# A nanobody against an actinomycete monooxygenase

The surface that the nanobody covered in the models combined helix and strand. The helical part presented methionine, leucine, alanine and tyrosine side chains, while the strands included a stretch rich in glycine and alanine, residues small enough to leave the backbone accessible. This surface belonged to an antibiotic biosynthesis monooxygenase from Actinomycetota.

Target sequence: MAKRVMIATMKANPGQRDELLAQFGDMFAVANAEAGTEVYTLVAGDDPDTVYMIEQYADQAAMDAHMGSESLAALYPKIGPFMADGGAVMGSVHQQLG

Starting nanobody: EVQLLESGGGEVQPGGSLRLSCAASGFTVSTADMSWYRQAPGKQREWVSIIKYFGKIYYAESVKGRFTISRDNAKNTLYLQMSSLRAEDTAVYYCARNDLKRGGTYTESDVDYWGQGTLVTVKP

Computed backbone of the complex, before any changes:
């Protein structure tokens, strides 16, 4: 089974990117403990309102488990007040260093 | 395969309430932008409400304060609670999943899956 990648794009409300970034601590603790979550990288974009989350999962089942988790569902109310918009793209790892 | 199955439509008196349900399969509702649209007889389909994957909610001005969109992640189900119903709310209501794009919009061109619709009739 191919490794799965999600790139989430989040646009913060003007002036609220630091508040948005501050919400992810509990989610990082959970992601760090998930055996099937291989990459979880929160990125402050060059655009001052933009945040990305780069995610890699061992397979589709690991991605589904993370995406359906209570921890992720609990994250969304914390970030929502600081977000103007958001989206995501998904794919499979084709080639990767290492 | 993605499916959206609406239910809860029916006849109601003016000022009454209904709750529409949309059971989703083939994807997780809490990771998608989910919306309701409606089409009154002889009219174009119009956007009603959206709940973004991160929980932010928007309403068309015509329903604001009367309709409430929500979701139940355990049941993988989208809801529309309608109250203070009026004759102009009579329509077929459609559940929809919007494509996740950077800088999403609320137009039909961003919908990648539609339900079959459920009829709501507000009696005169």

All structures and all changes in binding came from computation, not measurement. Each mutant was made from, and compared with, the best design so far, called the baseline. Residues were numbered sequentially along each chain, with no antibody numbering scheme.

## The three binding loops

The first mutant carried isoleucine in place of Thr28 in the binder's CDR1 and valine in place of Lys101 in CDR3, and it roughly matched the baseline in silico. Neither design could be placed reliably on the target, so no contacts explained the result. The starting nanobody was kept.

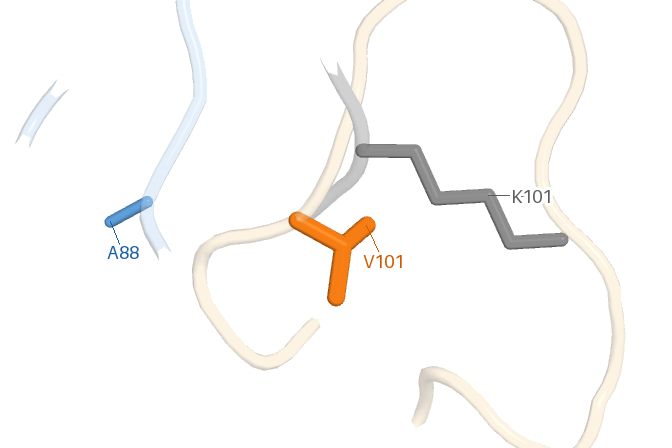
Valine in place of Lys101 near target Ala88, with the old side chain gray, the new one orange and the target blue. Each close-up shows one of several predicted models, with close polar atoms joined by dashes; some don't hold up in repeat predictions, and the text doesn't count them.

Threonine in place of Tyr53 in CDR2, together with leucine in place of Lys101, underperformed in silico. The pair removed an aromatic ring and a positive charge, but with the binding mode still unsettled, neither loss could be tied to a contact.

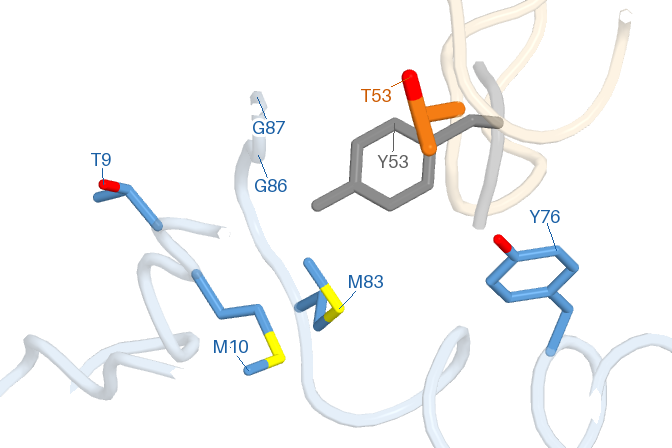
Threonine in place of Tyr53, with target Tyr76, Met83 and Gly86.

A CDR2 mutant with phenylalanine in place of Lys56 and isoleucine in place of Tyr58 also underperformed the baseline in the calculations. Again there was no dependable model of the complex from which to read a cause.

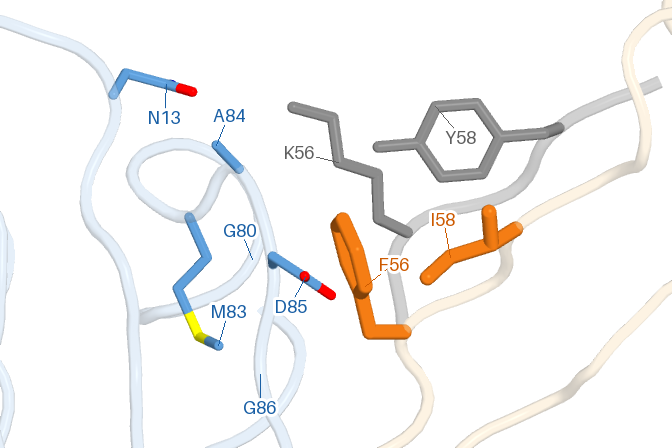
Phenylalanine in place of Lys56 and isoleucine in place of Tyr58, with target Met83, Ala84 and Asp85.

## CDR2 and CDR3 along the glycine-rich strand

With tyrosine in place of Phe54 in CDR2 and arginine in place of Leu100 in CDR3, the nanobody outperformed the baseline in silico, and both replacements were carried forward. The model now showed a well-defined complex. Binder Tyr54 lay against target Ile79, Gly80, Met83, Asp85 and Gly86 and hydrogen-bonded to the backbone of Gly86. Binder Arg100 hydrogen-bonded to target Tyr76, while its main chain paired with that of target Ala88.

Both new side chains offered polar groups that their predecessors lacked, which plausibly helped to fix the loops in one orientation. This mutant could not show which mattered more.

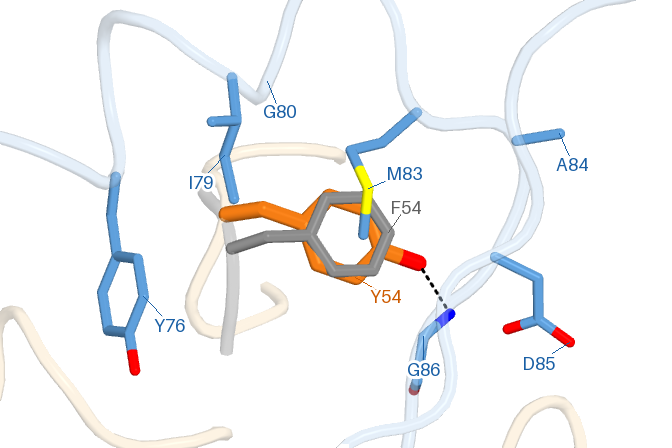
Tyrosine in place of Phe54, with target Ile79, Gly80, Met83, Asp85 and Gly86.

## The loops around target Tyr76

Valine in place of Tyr53 underperformed the new baseline by a wide margin in silico. The binder's tyrosine had rested against target Tyr76 and Gly86, and without it the nanobody had no reliable placement. A short, branched side chain probably could not span the space that the ring had filled.

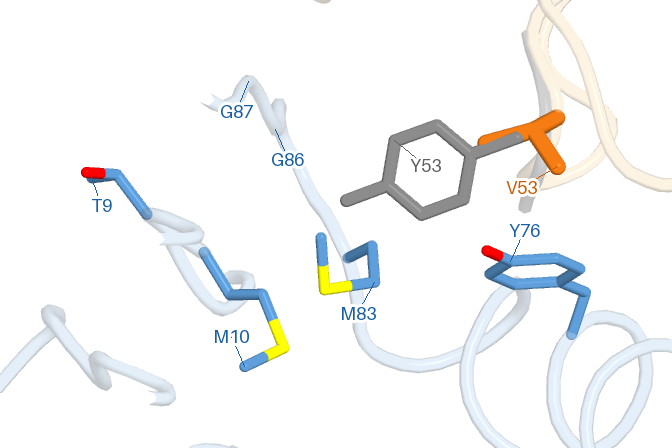
Valine in place of Tyr53, with target Tyr76, Met83 and Gly86.

Combining lysine in place of Tyr53 with arginine in place of Lys101 gave a mutant that greatly underperformed in silico, and the complex became uncertain. Binder Lys101 had only grazed target Ala88 and Val89, and arginine preserved its charge. The lost ring at position 53 was therefore the likelier cause, although the replacements were not tested apart.

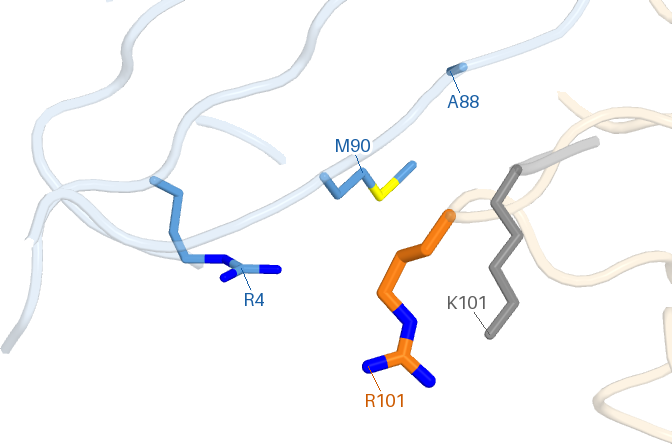
Arginine in place of Lys101, with the mutant laid onto the earlier design's pose beside target Arg4, Ala88 and Met90.

Phenylalanine in place of Tyr53 underperformed in silico, though less severely than valine. The complex stayed well defined and the ring still met target Tyr76, but it lost contact with Gly86, and the binder's neighboring Tyr54 no longer lay against target Gly80. The ring thus appeared to do much of the work. The hydroxyl may have refined the fit, although it had shown no hydrogen bond to the target.

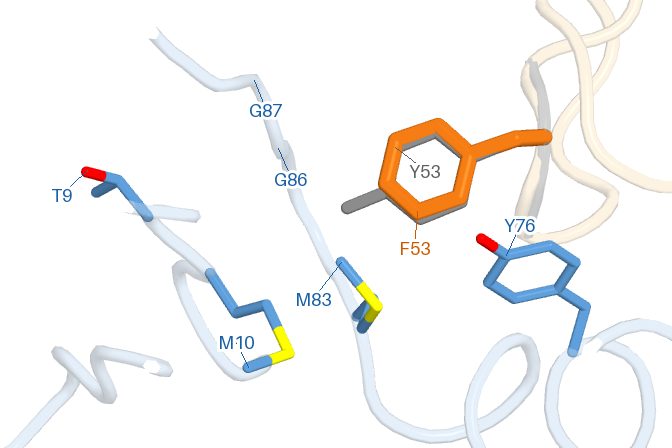
Phenylalanine in place of Tyr53, with target Tyr76, Met83 and Gly86.

The mutant with asparagine in place of Thr31 in CDR1 and tyrosine in place of Gly104 in CDR3 underperformed in the predictions. Binder Thr31 had hydrogen-bonded to the backbone of target Met67 and nestled against Leu72, Ala73 and Tyr76, while the backbone of Gly104 had bonded to target Asp85. The mutant had no settled orientation. Either the loss of threonine's methyl group or the added bulk in CDR3 could have been responsible.

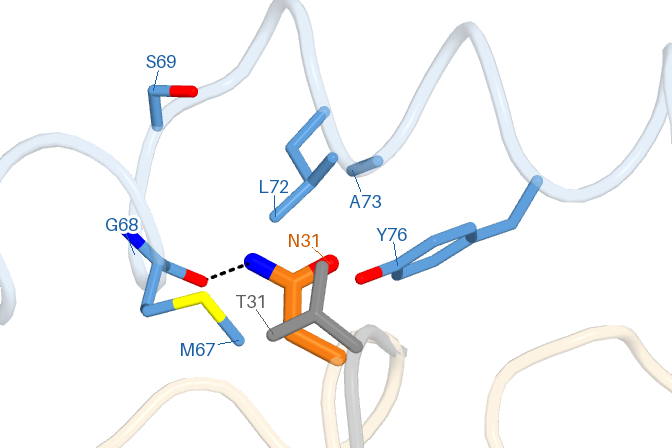
Asparagine in place of Thr31, with target Met67, Leu72, Ala73 and Tyr76.

Glycine in place of Arg100, paired with asparagine in place of Lys101, underperformed heavily in silico and left no trustworthy pose. Glycine removed the side chain that had reached target Tyr76 and may have loosened the backbone that paired with Ala88. This seemed more important than the marginal contacts of binder Lys101, but the effects were not separated.

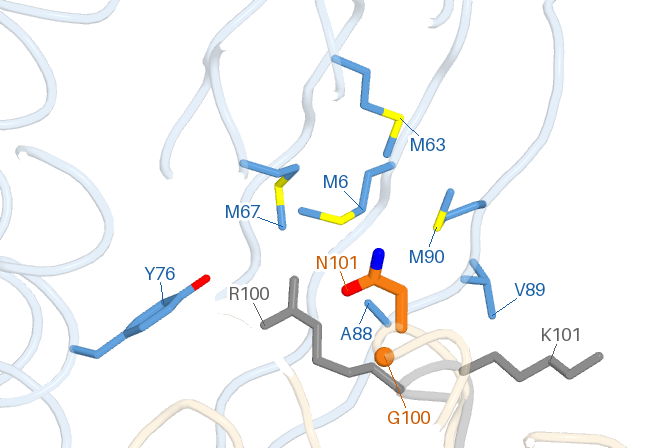
Glycine in place of Arg100 and asparagine in place of Lys101, with target Tyr76, Ala88 and Val89.

With methionine in place of Tyr53, the nanobody far underperformed the baseline in silico. Packing against target Tyr76 and Gly86 gave way to an undefined complex. A flexible hydrophobic chain was apparently no substitute for a flat aromatic ring.

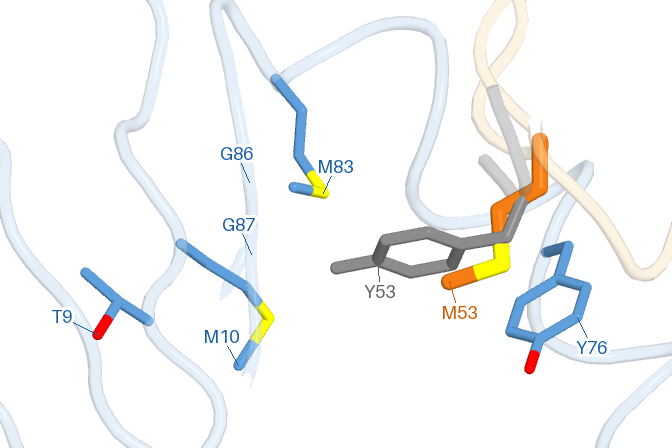
Methionine in place of Tyr53, with target Tyr76, Met83 and Gly86.

## CDR3 and the target's strands

Leucine in place of Arg102 in CDR3 strongly outperformed the baseline in silico and was carried forward. Whereas the arginine had merely brushed target Ala88, leucine settled against Thr9, Asp85, Gly86 and Gly87. Binder Arg100 gained packing against target Gly87 and Ala88, and the backbone of binder Gly103 gained a hydrogen bond to Asp85, although Tyr54 lost its contact with target Gly80.

A compact nonpolar side chain probably lay on the flat glycine backbone better than a long, hydrated one. Despite the nearby aspartate, the models favored close packing over positive charge here.

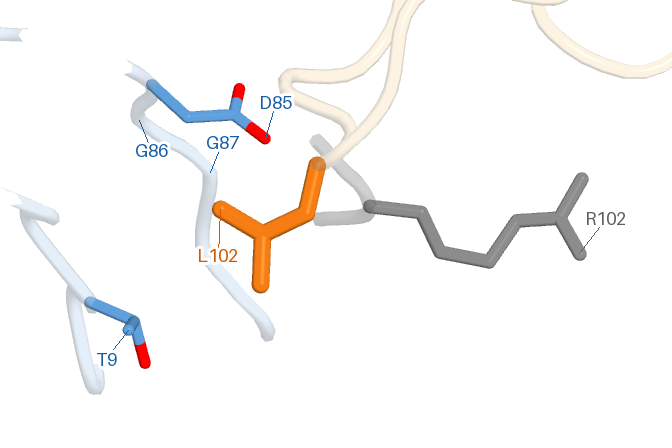
Leucine in place of Arg102, with the earlier binder laid onto the mutant's pose beside target Thr9, Asp85, Gly86 and Gly87.

Tyrosine in place of Arg100 and asparagine in place of Leu102 together underperformed this baseline severely in silico. The tyrosine kept the backbone pairing with target Ala88 and leaned on Met90, but lacked arginine's bond to Tyr76. Asparagine, close to leucine in size but polar, made no lasting contact, and the bond from binder Gly103 to target Asp85 disappeared. Both replacements may have contributed.

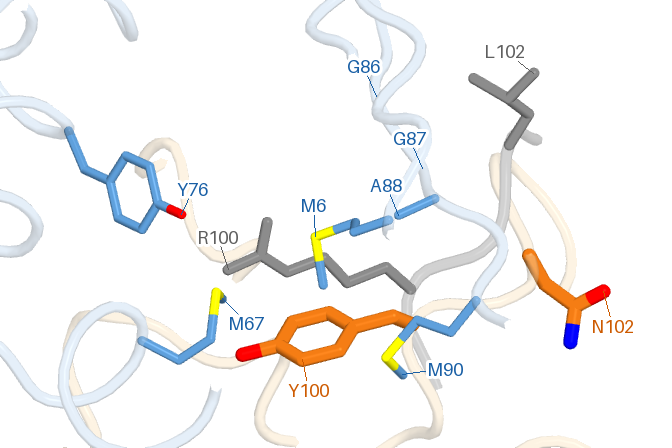
Tyrosine in place of Arg100 and asparagine in place of Leu102, with target Tyr76, Gly87, Ala88 and Met90.

On its own, asparagine in place of Arg100 also greatly underperformed in silico. Of the arginine's contacts, only the backbone bond to target Ala88 survived. Binder Leu102 gained a contact with target Lys11, but in CDR1, Thr31 lost its hold on target Met67, Leu72 and Ala73. Arginine's long reach to Tyr76 may therefore have helped to seat the nanobody on the helical surface as well.

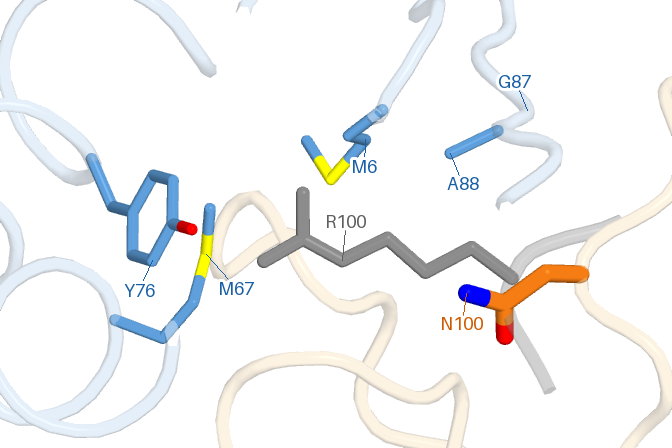
Asparagine in place of Arg100, with target Met67, Tyr76, Gly87 and Ala88.

## Binder positions 54 and 100

Phenylalanine in place of Tyr54 and leucine in place of Arg100, a return to the starting residues, underperformed in silico. Phe54 still lay against target Met83, Asp85 and Gly86, and Leu100 retained the contacts with Gly87 and Ala88. Binder Tyr53 even gained packing against Gly86. However, the hydrogen bonds from position 54 to Gly86 and from position 100 to Tyr76 were gone, as was the latter's packing on Tyr76, suggesting that contact with the strand could not make up for them.

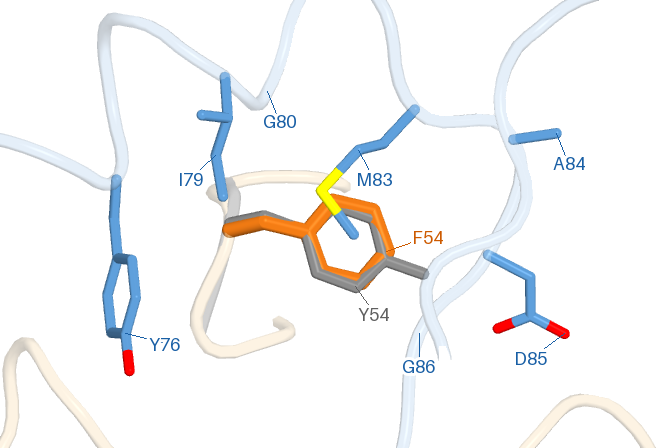
Phenylalanine in place of Tyr54, with target Met83, Asp85 and Gly86.

When phenylalanine in place of Tyr54 was instead paired with methionine in place of Arg100, the mutant again underperformed in silico. The ring added contacts with target Gly80 and Ala84, binder Tyr53 reached Gly86, and Met100 kept the packing and backbone bond with Ala88. The same hydrogen bonds were missing, and broader packing by the ring apparently did not compensate. Neither mutant isolated the contribution of the Tyr54 hydroxyl.

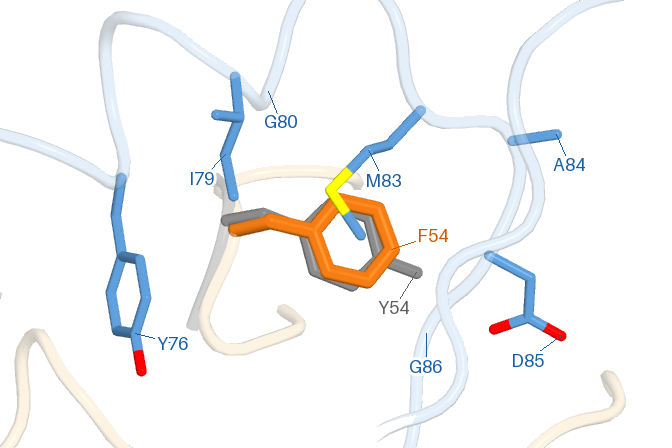
Phenylalanine in place of Tyr54, with target Gly80, Met83, Ala84, Asp85 and Gly86.

## The rim and its neighbors

Alanine in place of Ser30 in CDR1, with serine in place of Gly104 in CDR3, outperformed the baseline in silico, and both were retained. Position 30 only skimmed target Ala73 and Tyr76 before and after, and position 104 had no persistent contact in either design. Elsewhere, binder Lys56 gained a hydrogen bond to the backbone of target Ala84. The replaced residues' own contacts did not explain the gain, which may have reflected a change in loop shape.

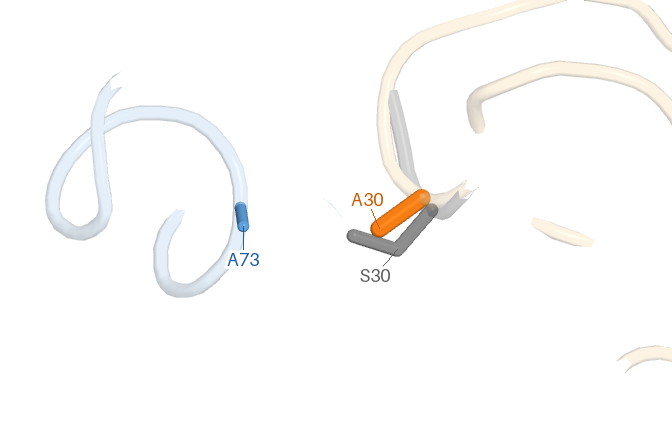
Alanine in place of Ser30, with target Ala73.

A mutant bearing valine in place of Lys56 and serine in place of Arg100 underperformed by a large margin in silico. Val56 lost the bond to target Ala84 and made only glancing contact with Gly80 and Met83. Ser100 hardly reached target Gly86, Gly87 and Ala88, and the bonds to Tyr76 and Ala88 were lost. Both side chains were probably too short, and valine also lacked lysine's hydrogen-bond donor.

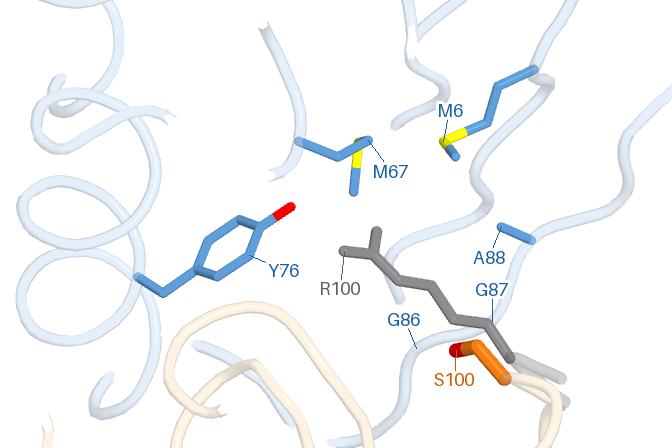
Serine in place of Arg100, with target Tyr76, Gly86, Gly87 and Ala88.

## The interface as a whole

The best design overall differed from the start by Ala30, Tyr54, Arg100, Leu102 and Ser104. It far outperformed the starting nanobody in silico and had a well-defined predicted interface.

Final nanobody: EVQLLESGGGEVQPGGSLRLSCAASGFTVATADMSWYRQAPGKQREWVSIIKYYGKIYYAESVKGRFTISRDNAKNTLYLQMSSLRAEDTAVYYCARNDRKLGSTYTESDVDYWGQGTLVTVKP

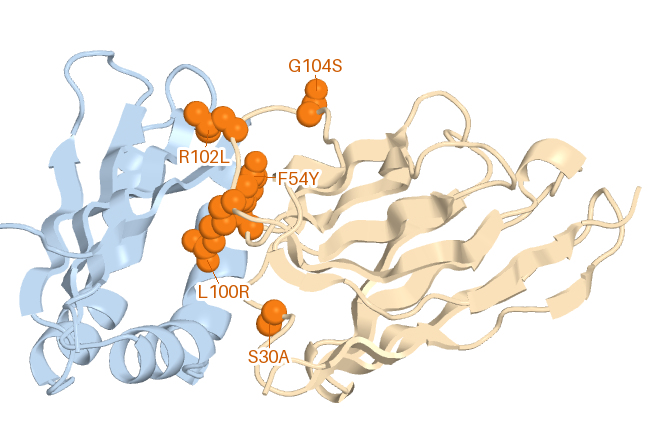
The whole final complex, with the target pale blue, the binder pale orange and the side chains that differ from the start as orange spheres.

The predictions favored a binder that held the helical surface and the glycine-rich strand together. On the helical side, binder Thr31 supplied a small side chain suited to both packing and hydrogen bonding, and position 53 needed an aromatic ring, preferably tyrosine, against target Tyr76. At position 100 the models preferred arginine, long and polar enough to bond to Tyr76 while its main chain paired with target Ala88.

Along the strand, they favored compact, nonpolar leucine at binder position 102, flanked by hydrogen bonds from binder Lys52 and Tyr54 to the backbone of Gly86, from Lys56 to the backbone of Ala84, and from the Gly103 backbone to Asp85. Ala30 and Ser104 were favored as a pair, with no clear direct role. The predictions argued against nonaromatic residues at position 53, short side chains at 100, arginine at 102, and trading the polar groups at 54 and 100 together for nonpolar packing alone.